Q: What is the target, and where does the binder sit?

A: It is an anti-sigma factor antagonist from Actinomadura, possibly just one domain of the protein. The binder, a nanobody, sits where a strand runs beside a helix. All structures and outcomes here come from computational prediction rather than from an assay.

Q: The target sequence is MTSADRPAPPTGLSRERRPGATVVALRGELDMATAPALREALRIALRDPGALVVIDLADVTFCDASGLALLVGTRRRTEREGAAVVLAAPRPHLARLLEISGLDRYFSVHRTVEAAGLAGPGGGSAAA

The starting nanobody is QVQLVESGGGSVQPGESLRLSCQASGRLSSLNRVAWYRQAPGKQRELVARIKSDGRTNYGDSAWGRFTISRDNTRNTVYLQMTSLNVEDTAVYYCNGINRNTGSDIILNMYWGRGTQVTVSS

This is the structural model for those sequences.
Amino acid sequence: MTSADRPAPPTGLSRERRPGATVVALRGELDMATAPALREALRIALRDPGALVVIDLADVTFCDASGLALLVGTRRRTEREGAAVVLAAPRPHLARLLEISGLDRYFSVHRTVEAAGLAGPGGGSAAA
Amino acid sequence: QVQLVESGGGSVQPGESLRLSCQASGRLSSLNRVAWYRQAPGKQRELVARIKSDGRTNYGDSAWGRFTISRDNTRNTVYLQMTSLNVEDTAVYYCNGINRNTGSDIILNMYWGRGTQVTVSS
């Protein structure tokens, strides 16, 4: 079964630790009702994250201003602790929201988690 | 995958009571927390009440003193007993459940029901 054929996952968060990096996969809706629980889950998931955090957005199906604030706050907190944060695989609506809000200049945004990991902890303007 | 189904909504007059039910498709005890949220027209969804698996409860400002959340693990159901209802309680009420495991790759799963309408009108 391909990812295009499966039902949308419930809102949530998964984490995969890798050497020198942590991948967190956000799922579902990022909005005012979900952001508080997601913020707490991100704090837990990103304890001792290594040099790079990749936020995998492939399964994010909705995001509003509260969701964008969640991403910005996560980056601020994580970078104070010495790890770079990059975004991976936003769906078209979220990618456009990042562009309209100007956050595509604030975040380093990549097509895939693999591409994001190869870019490394270089900050917000990796070569496309 | 957990499904949450709300019931018990309806139309009542100010001062009356209603009990909402949220039935889980799997074991209710596997959810770390179950909560009721509500959303009135033109407003943001807000917390009404929550109950953790250990029985501890918290209430939102709008519900304090008038509503009681409880759970029945044998019926896989969480209840919201609402008393002294007023027109400001008119909203869609949503059941929300969280499964959390800090020792695994899955940090959070969050489930929402489709909601049940409560209407308070004179």
């Amino acid at each position: 079964m391909t990812s295009a054929d499966r039902p949308a996952p419930p809102t949530g968060l998964s984490r995969e630790r890798r050497p020198g990096a942590t991948v967190v996969a956000l799922r579902g809706e990022l909005d005012m009702a979900t952001a508080p629980a997601l913020r707490e889950a991100l704090r837990i998931a990103l304890r001792d994250p290594g040099a790079l955090v990749v936020i995998d957005l492939a399964d994010v199906t909705f995001c509003d201003a509260s969701g964008l604030a969640l991403l910005v706050g996560t980056r601020r907190r994580t970078e104070r602790e010495g790890a770079a944060v990059v975004l991976a695989a936003p769906r078209p609506h979220l990618a456009r929201l990042l562009e309209i809000s100007g956050l595509d200049r604030y975040f380093s945004v990549h097509r895939t988690v693999e591409a994001a990991g190869l870019a490394g902890p270089g900050g917000g303007s990796a070569a496309a | 995958q957990v499904q949450l189904v709300e019931s018990g909504g309806g139309s009542v007059q100010p001062g009356e009571s209603l009990r909402l039910s949220c039935q889980a498709s799997g074991r209710l005890s596997s959810l770390n927390r179950v909560a009721w949220y509500r959303q009135a027209p033109g407003k943001q969804r807000e917390l009404v009440a929550r109950i953790k698996s250990d029985g501890r409860t918290n209430y939102g400002d709008s519900a304090w003193g008038r509503f009681t959340i409880s759970r029945d693990n044998t019926r896989n159901t969480v209840y919201l007993q609402m008393t002294s209802l007023n027109v400001e309680d008119t909203a869609v009420y949503y059941c929300n459940g969280i499964n959390r495991n800090t020792g695994s790759d899955i940090i959070l799963n969050m489930y929402w029901g489709r909601g049940t309408q409560v209407t308070v009108s004179s």

Numbering each chain sequentially, with no antibody scheme, how do they meet?

A: The binder's CDR3 pairs with the target strand through backbone hydrogen bonds: D105 with target R15, I107 and L108 with L13, and M110 with T11. Binder L108 also packs against target G12, A37, L38 and A41, while N109 hydrogen-bonds to target R27. Framework residues rest on target M32 and A33.

Q: Call the best design so far the template, with each candidate made from it and compared with it. What does Y111R do?

A: The predicted effect is negative. The binder's tyrosine rests on target P10, whereas arginine finds no lasting partner. The pose shifts, and binder R33 and R50 gain salt bridges to target E40, but two backbone bonds to the strand go. An aromatic ring probably suits the proline better.

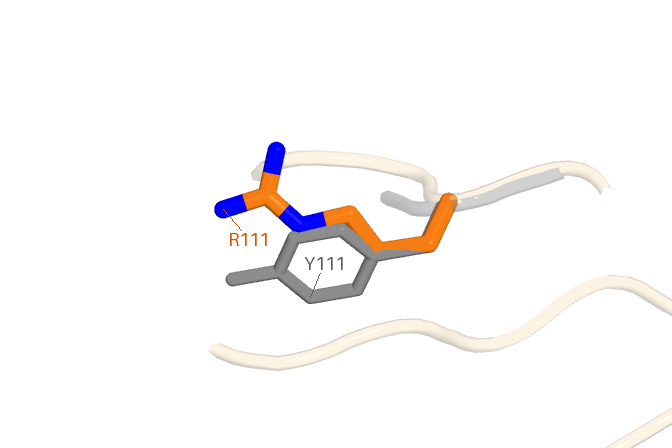
Y111R, with the old binder laid onto the new pose and no target residue near enough to draw; close-ups show old side chains in gray, new ones in orange and target residues in blue. Only one of the repeated predictions is pictured each time, with dashes for its possible hydrogen bonds; the text counts only contacts that most of the models share.

Q: And R33Q, in CDR1?

A: It outperforms the template in silico and takes its place. The change removes a positive charge, but neither side chain holds a steady contact with the target, so the contacts do not explain the gain.

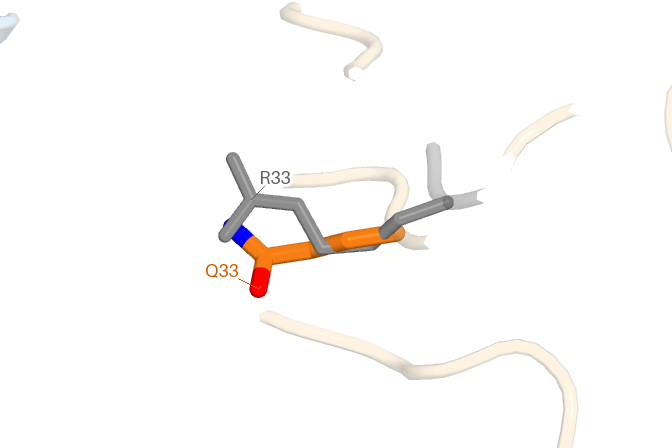
R33Q, with no target residue close enough to be drawn.

Q: What about I106H/M110I?

A: The modelled interface deteriorates sharply. In the template, binder I106 only grazes the target, while M110 bonds to the backbone of target T11 and packs against T11 and T34. The candidate cannot be placed reliably, and neither change can be blamed separately.

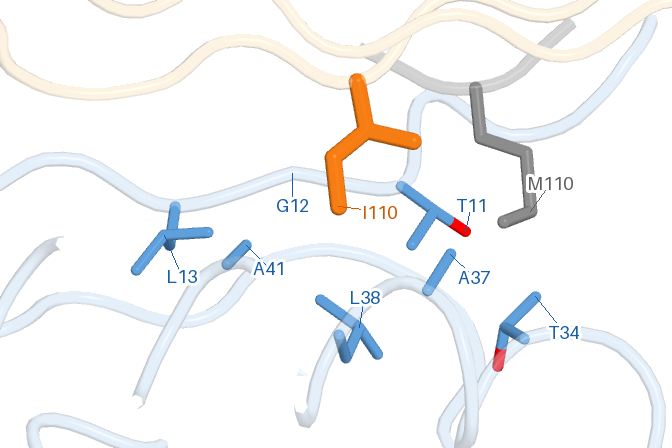
M110I beside target T11, T34, A37 and L38.

Q: How does R100K/I107V fare?

A: It is computed to be unfavorable. Binder position 100 trades a faint touch on target I44 for one on E40. Valine at 107 keeps neither isoleucine's backbone bond to target L13 nor its packing on L13, R15 and A41, and binder I106 replaces D105 in pairing with R15. The shorter side chain may matter, but the two changes are confounded.

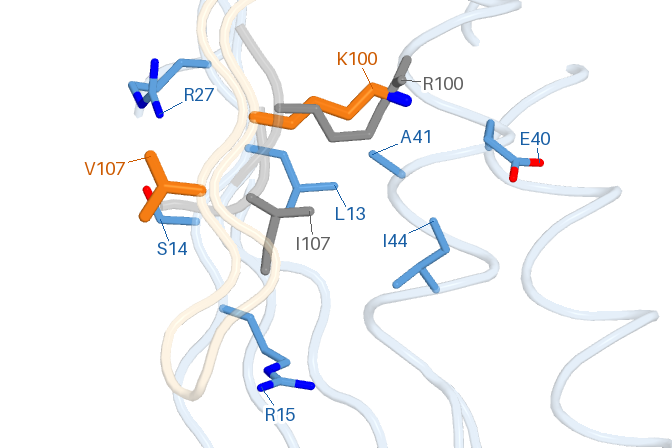
R100K/I107V near target L13, R15, E40, A41 and I44.

Q: What happens with T102S/L108F?

A: This candidate underperforms in silico. Serine gives up the packing of binder T102 on target I44. Phenylalanine keeps the backbone bonds at 108 and packs on target L13 and A41, but leaves G12, A37 and L38 as the pose shifts. Either loss could contribute.

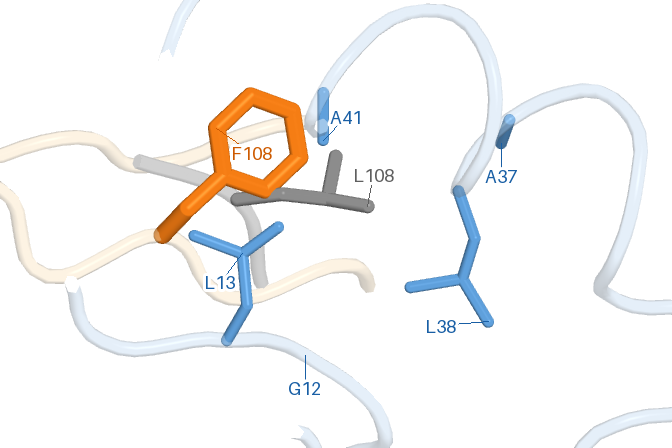
L108F among target G12, L13, A37, L38 and A41.

Q: And R100I/L108Y?

A: The predicted effect is strongly negative. Binder position 100 loses its slight contact with target I44. Tyrosine at 108 reaches I44 but leaves G12, A37 and L38, and the pose shifts. A bulky ring with a polar tip may fit this nonpolar patch poorly, though R100I could share the cost.

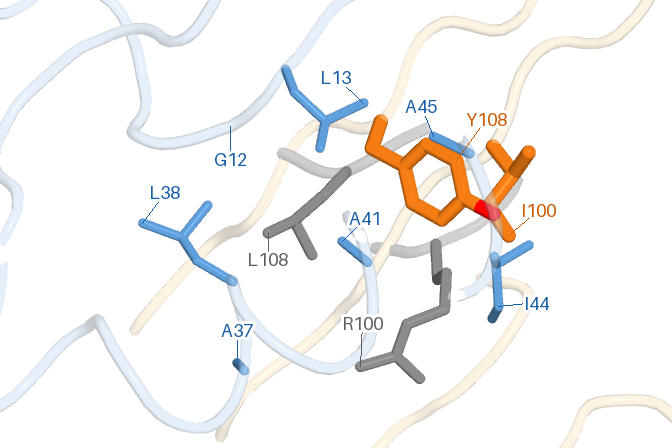
R100I/L108Y with target L13, A37, L38, A41 and I44.

Q: What does I107V do alone?

A: The modelled interface deteriorates. Valine keeps the backbone bond to target L13 and still packs on L13 and A41, but it misses R15, and neighboring binder L108 loses target L38. Isoleucine's extra carbon seems to help seat this stretch.

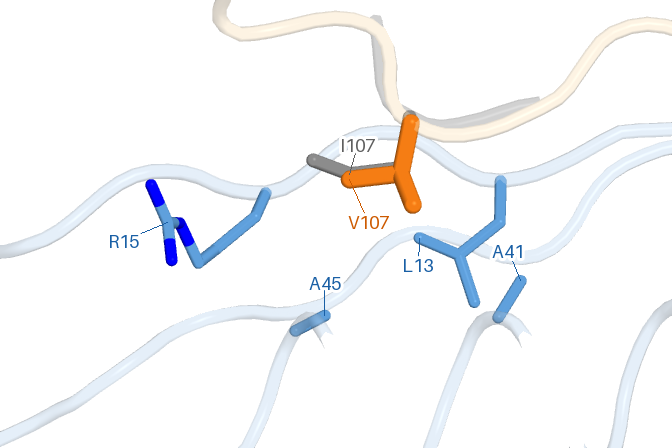
I107V next to target L13, R15 and A41.

Q: And L108F alone?

A: It is computed to be unfavorable. The ring again packs on target L13 and A41 in place of leucine's wider spread over G12, A37, L38 and A41. The pose shifts, and binder I107 loses its hold on L13. L108F is thus costly without T102S, plausibly because the ring is too broad for the space between strand and helix.

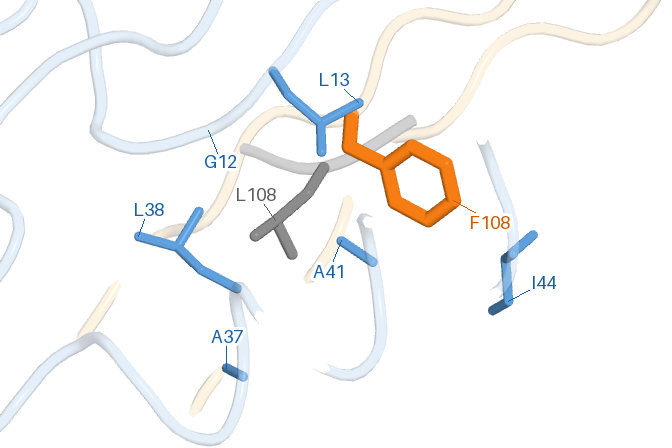
L108F amid target G12, L13, A37, L38, A41 and I44.

Q: How about M110Y?

A: It underperforms the template in silico. Methionine sits at target T11 and T34, but tyrosine appears in a different pose, packing on target S14 and bonding to the backbone of R15. That relocation suggests the original spot does not readily take a large ring.

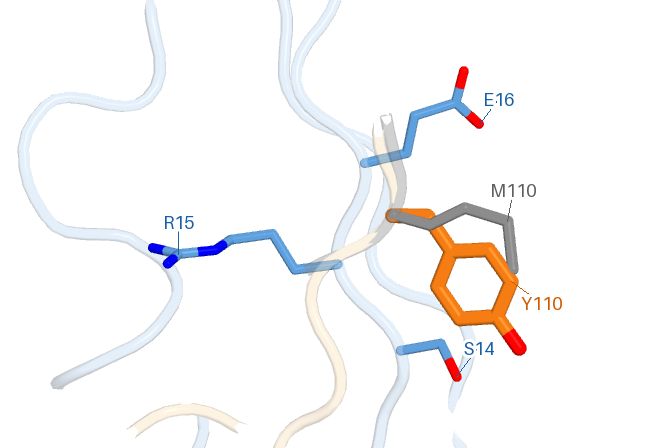
M110Y near target S14, R15 and E16, with the old binder laid onto the new pose.

Q: What comes of N109Y?

A: The predicted effect is severely negative. The binder's asparagine hydrogen-bonds to target R27, and with tyrosine no dependable pose emerges. A small polar side chain may be needed here, though lost bonding and added bulk cannot be told apart.

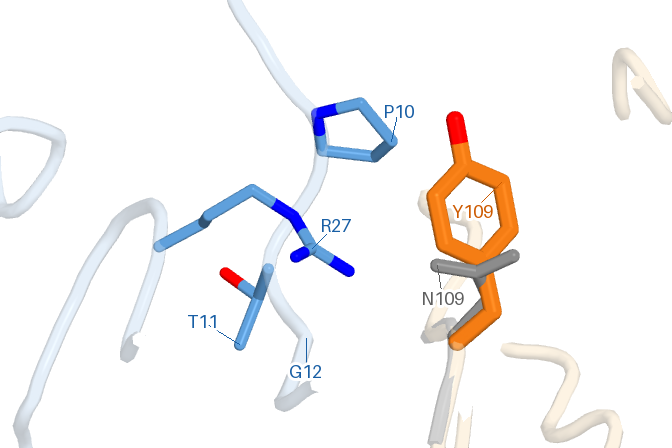
N109Y by target P10, T11, G12 and R27.

Q: And I98V?

A: The modelled interface deteriorates. Both side chains merely brush target A37, so the contacts offer no clear explanation.

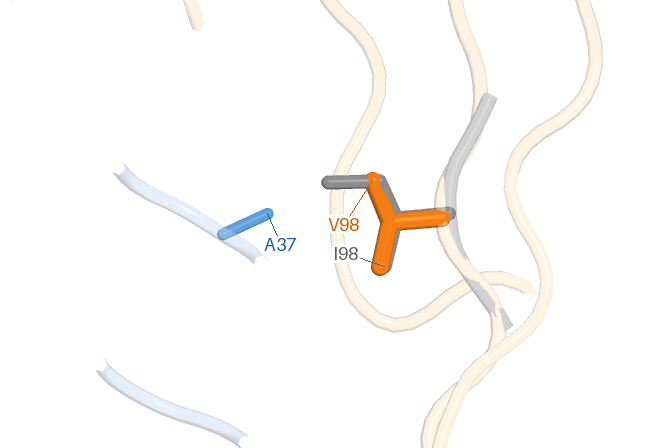
I98V opposite target A37.

Q: What does L108I do?

A: It is computed to be favorable, and the template now carries R33Q/L108I. Isoleucine keeps the backbone bonds to target L13 and R27 and packs on L13 and A41 instead of leucine's wider patch. The pose shifts: binder D105 and I107 lose their strand bonds, but the framework gains contacts, with Y37 on target A37, Q44 on P36, and R45 bonding to the backbone of M32.

Phenylalanine has the same immediate partners, so these alone cannot explain the difference. Isoleucine's compact, strand-favoring shape may let the framework settle more closely.

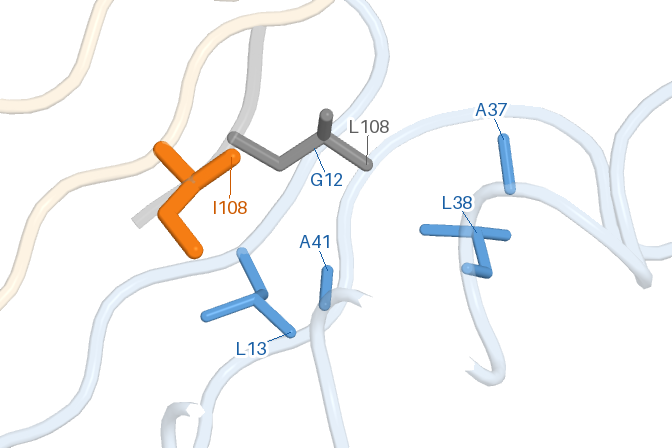
L108I among target G12, L13, A37, L38 and A41.

Q: How does I107T/I108V compare?

A: It underperforms by a wide margin in silico. Binder position 107 now only skims target L13, S14 and R27, with either residue, and valine preserves the contacts at 108. Yet the framework contacts just gained with target A37, P36 and M32 disappear. The smaller pair may hold the loop differently, with each one's share unknown.

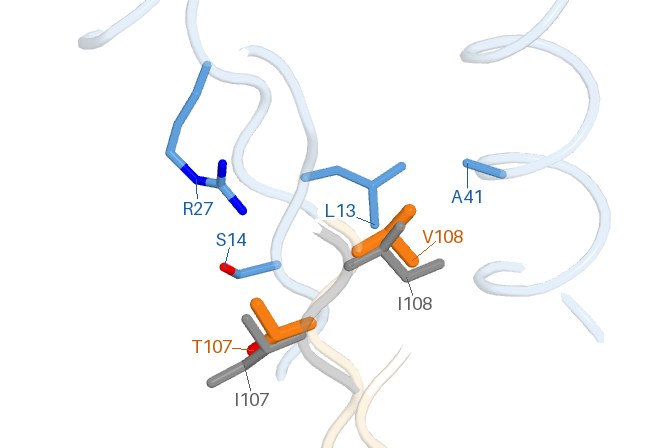
I107T/I108V with target L13, S14, R27 and A41.

Q: And I107L?

A: The predicted effect is strongly negative. Leucine skims the same target residues as isoleucine, L13, S14 and R27, so contacts do not account for it. Since valine also falls short, in the earlier pose, this position may need both isoleucine's size and its branching next to the backbone.

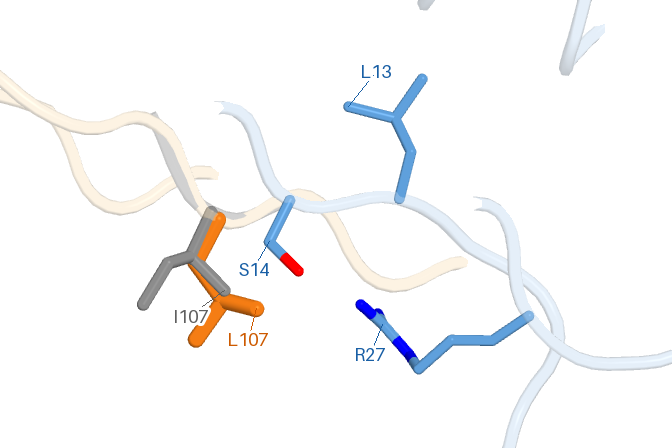
I107L beside target L13, S14 and R27.

Q: What about I107L/I108V?

A: The modelled interface deteriorates markedly. Both positions keep their partners and binder I106 gains target A45, but the framework again loses those contacts with target A37, P36 and M32. That loss appears in both candidates containing I108V, hinting that valine is involved. Still, I107L is very costly alone, so the outcome cannot be pinned on valine.

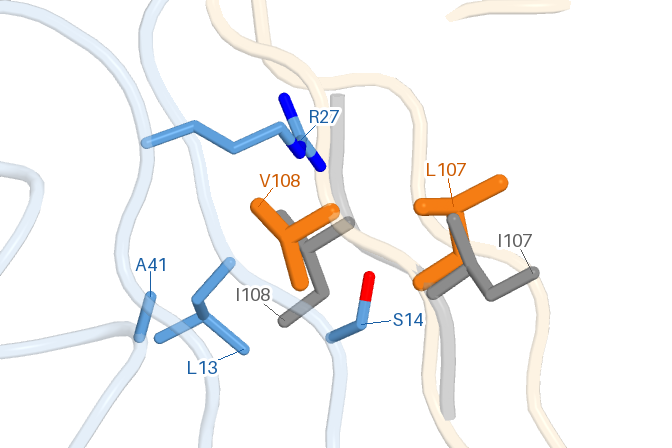
I107L/I108V near target L13, S14, R27 and A41.

Q: And I98M/M110L?

A: It greatly outperforms the template in silico, and both changes are kept. Binder I98 has no steady partner in the template, whereas the longer, flexible methionine packs on target A41 and I44. Leucine at 110 retains methionine's backbone bond to target T11 and its packing on T11, A37 and L38. Binder R50 also gains target E40, and I108 gains I44. Fuller coverage of the helix is a likely reason, but neither change is tested alone.

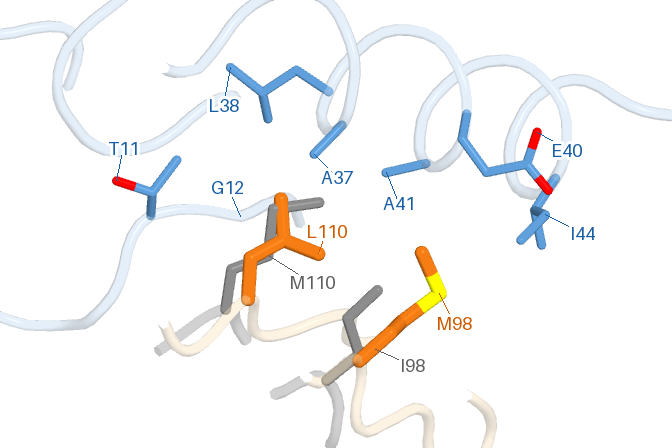
I98M/M110L with target T11, A37, L38, E40, A41 and I44.

Q: Which design is best overall?

A: The one carrying R33Q/I98M/L108I/M110L, whose interface is modelled with confidence and predicted to be far better than the starting one. Its sequence is QVQLVESGGGSVQPGESLRLSCQASGRLSSLNQVAWYRQAPGKQRELVARIKSDGRTNYGDSAWGRFTISRDNTRNTVYLQMTSLNVEDTAVYYCNGMNRNTGSDIIINLYWGRGTQVTVSS

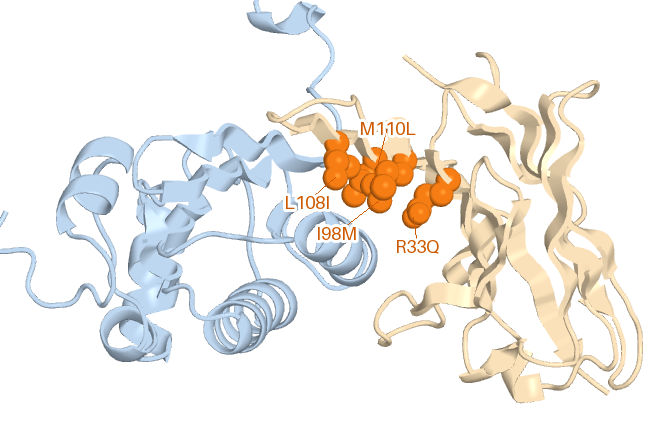
The whole final complex, with the target in pale blue, the binder in pale orange and the changed side chains as orange spheres.

Q: So what does this target want from a binder?

A: The predictions favor a CDR3 that pairs with the target strand, through the backbones of binder I106, I108 and L110 to target R15, L13 and T11, while nonpolar side chains cover the neighboring helix. That means isoleucine at 108 against target L13, A41 and I44 and, as a pair, methionine at 98 against A41 and I44 with leucine at 110 against A37 and L38. Binder Y37, Q44, R45 and W112 extend the interface around target M32 to A37.

They also favor keeping the binder's small polar N109 for target R27, aromatic Y111 for target P10, and I107 despite its slight contact. Glutamine is preferred to arginine at binder position 33 for unclear reasons. The changes to avoid are aromatic rings at 108, 109 or 110, arginine at 111, valine at 98, and valine or leucine at 107.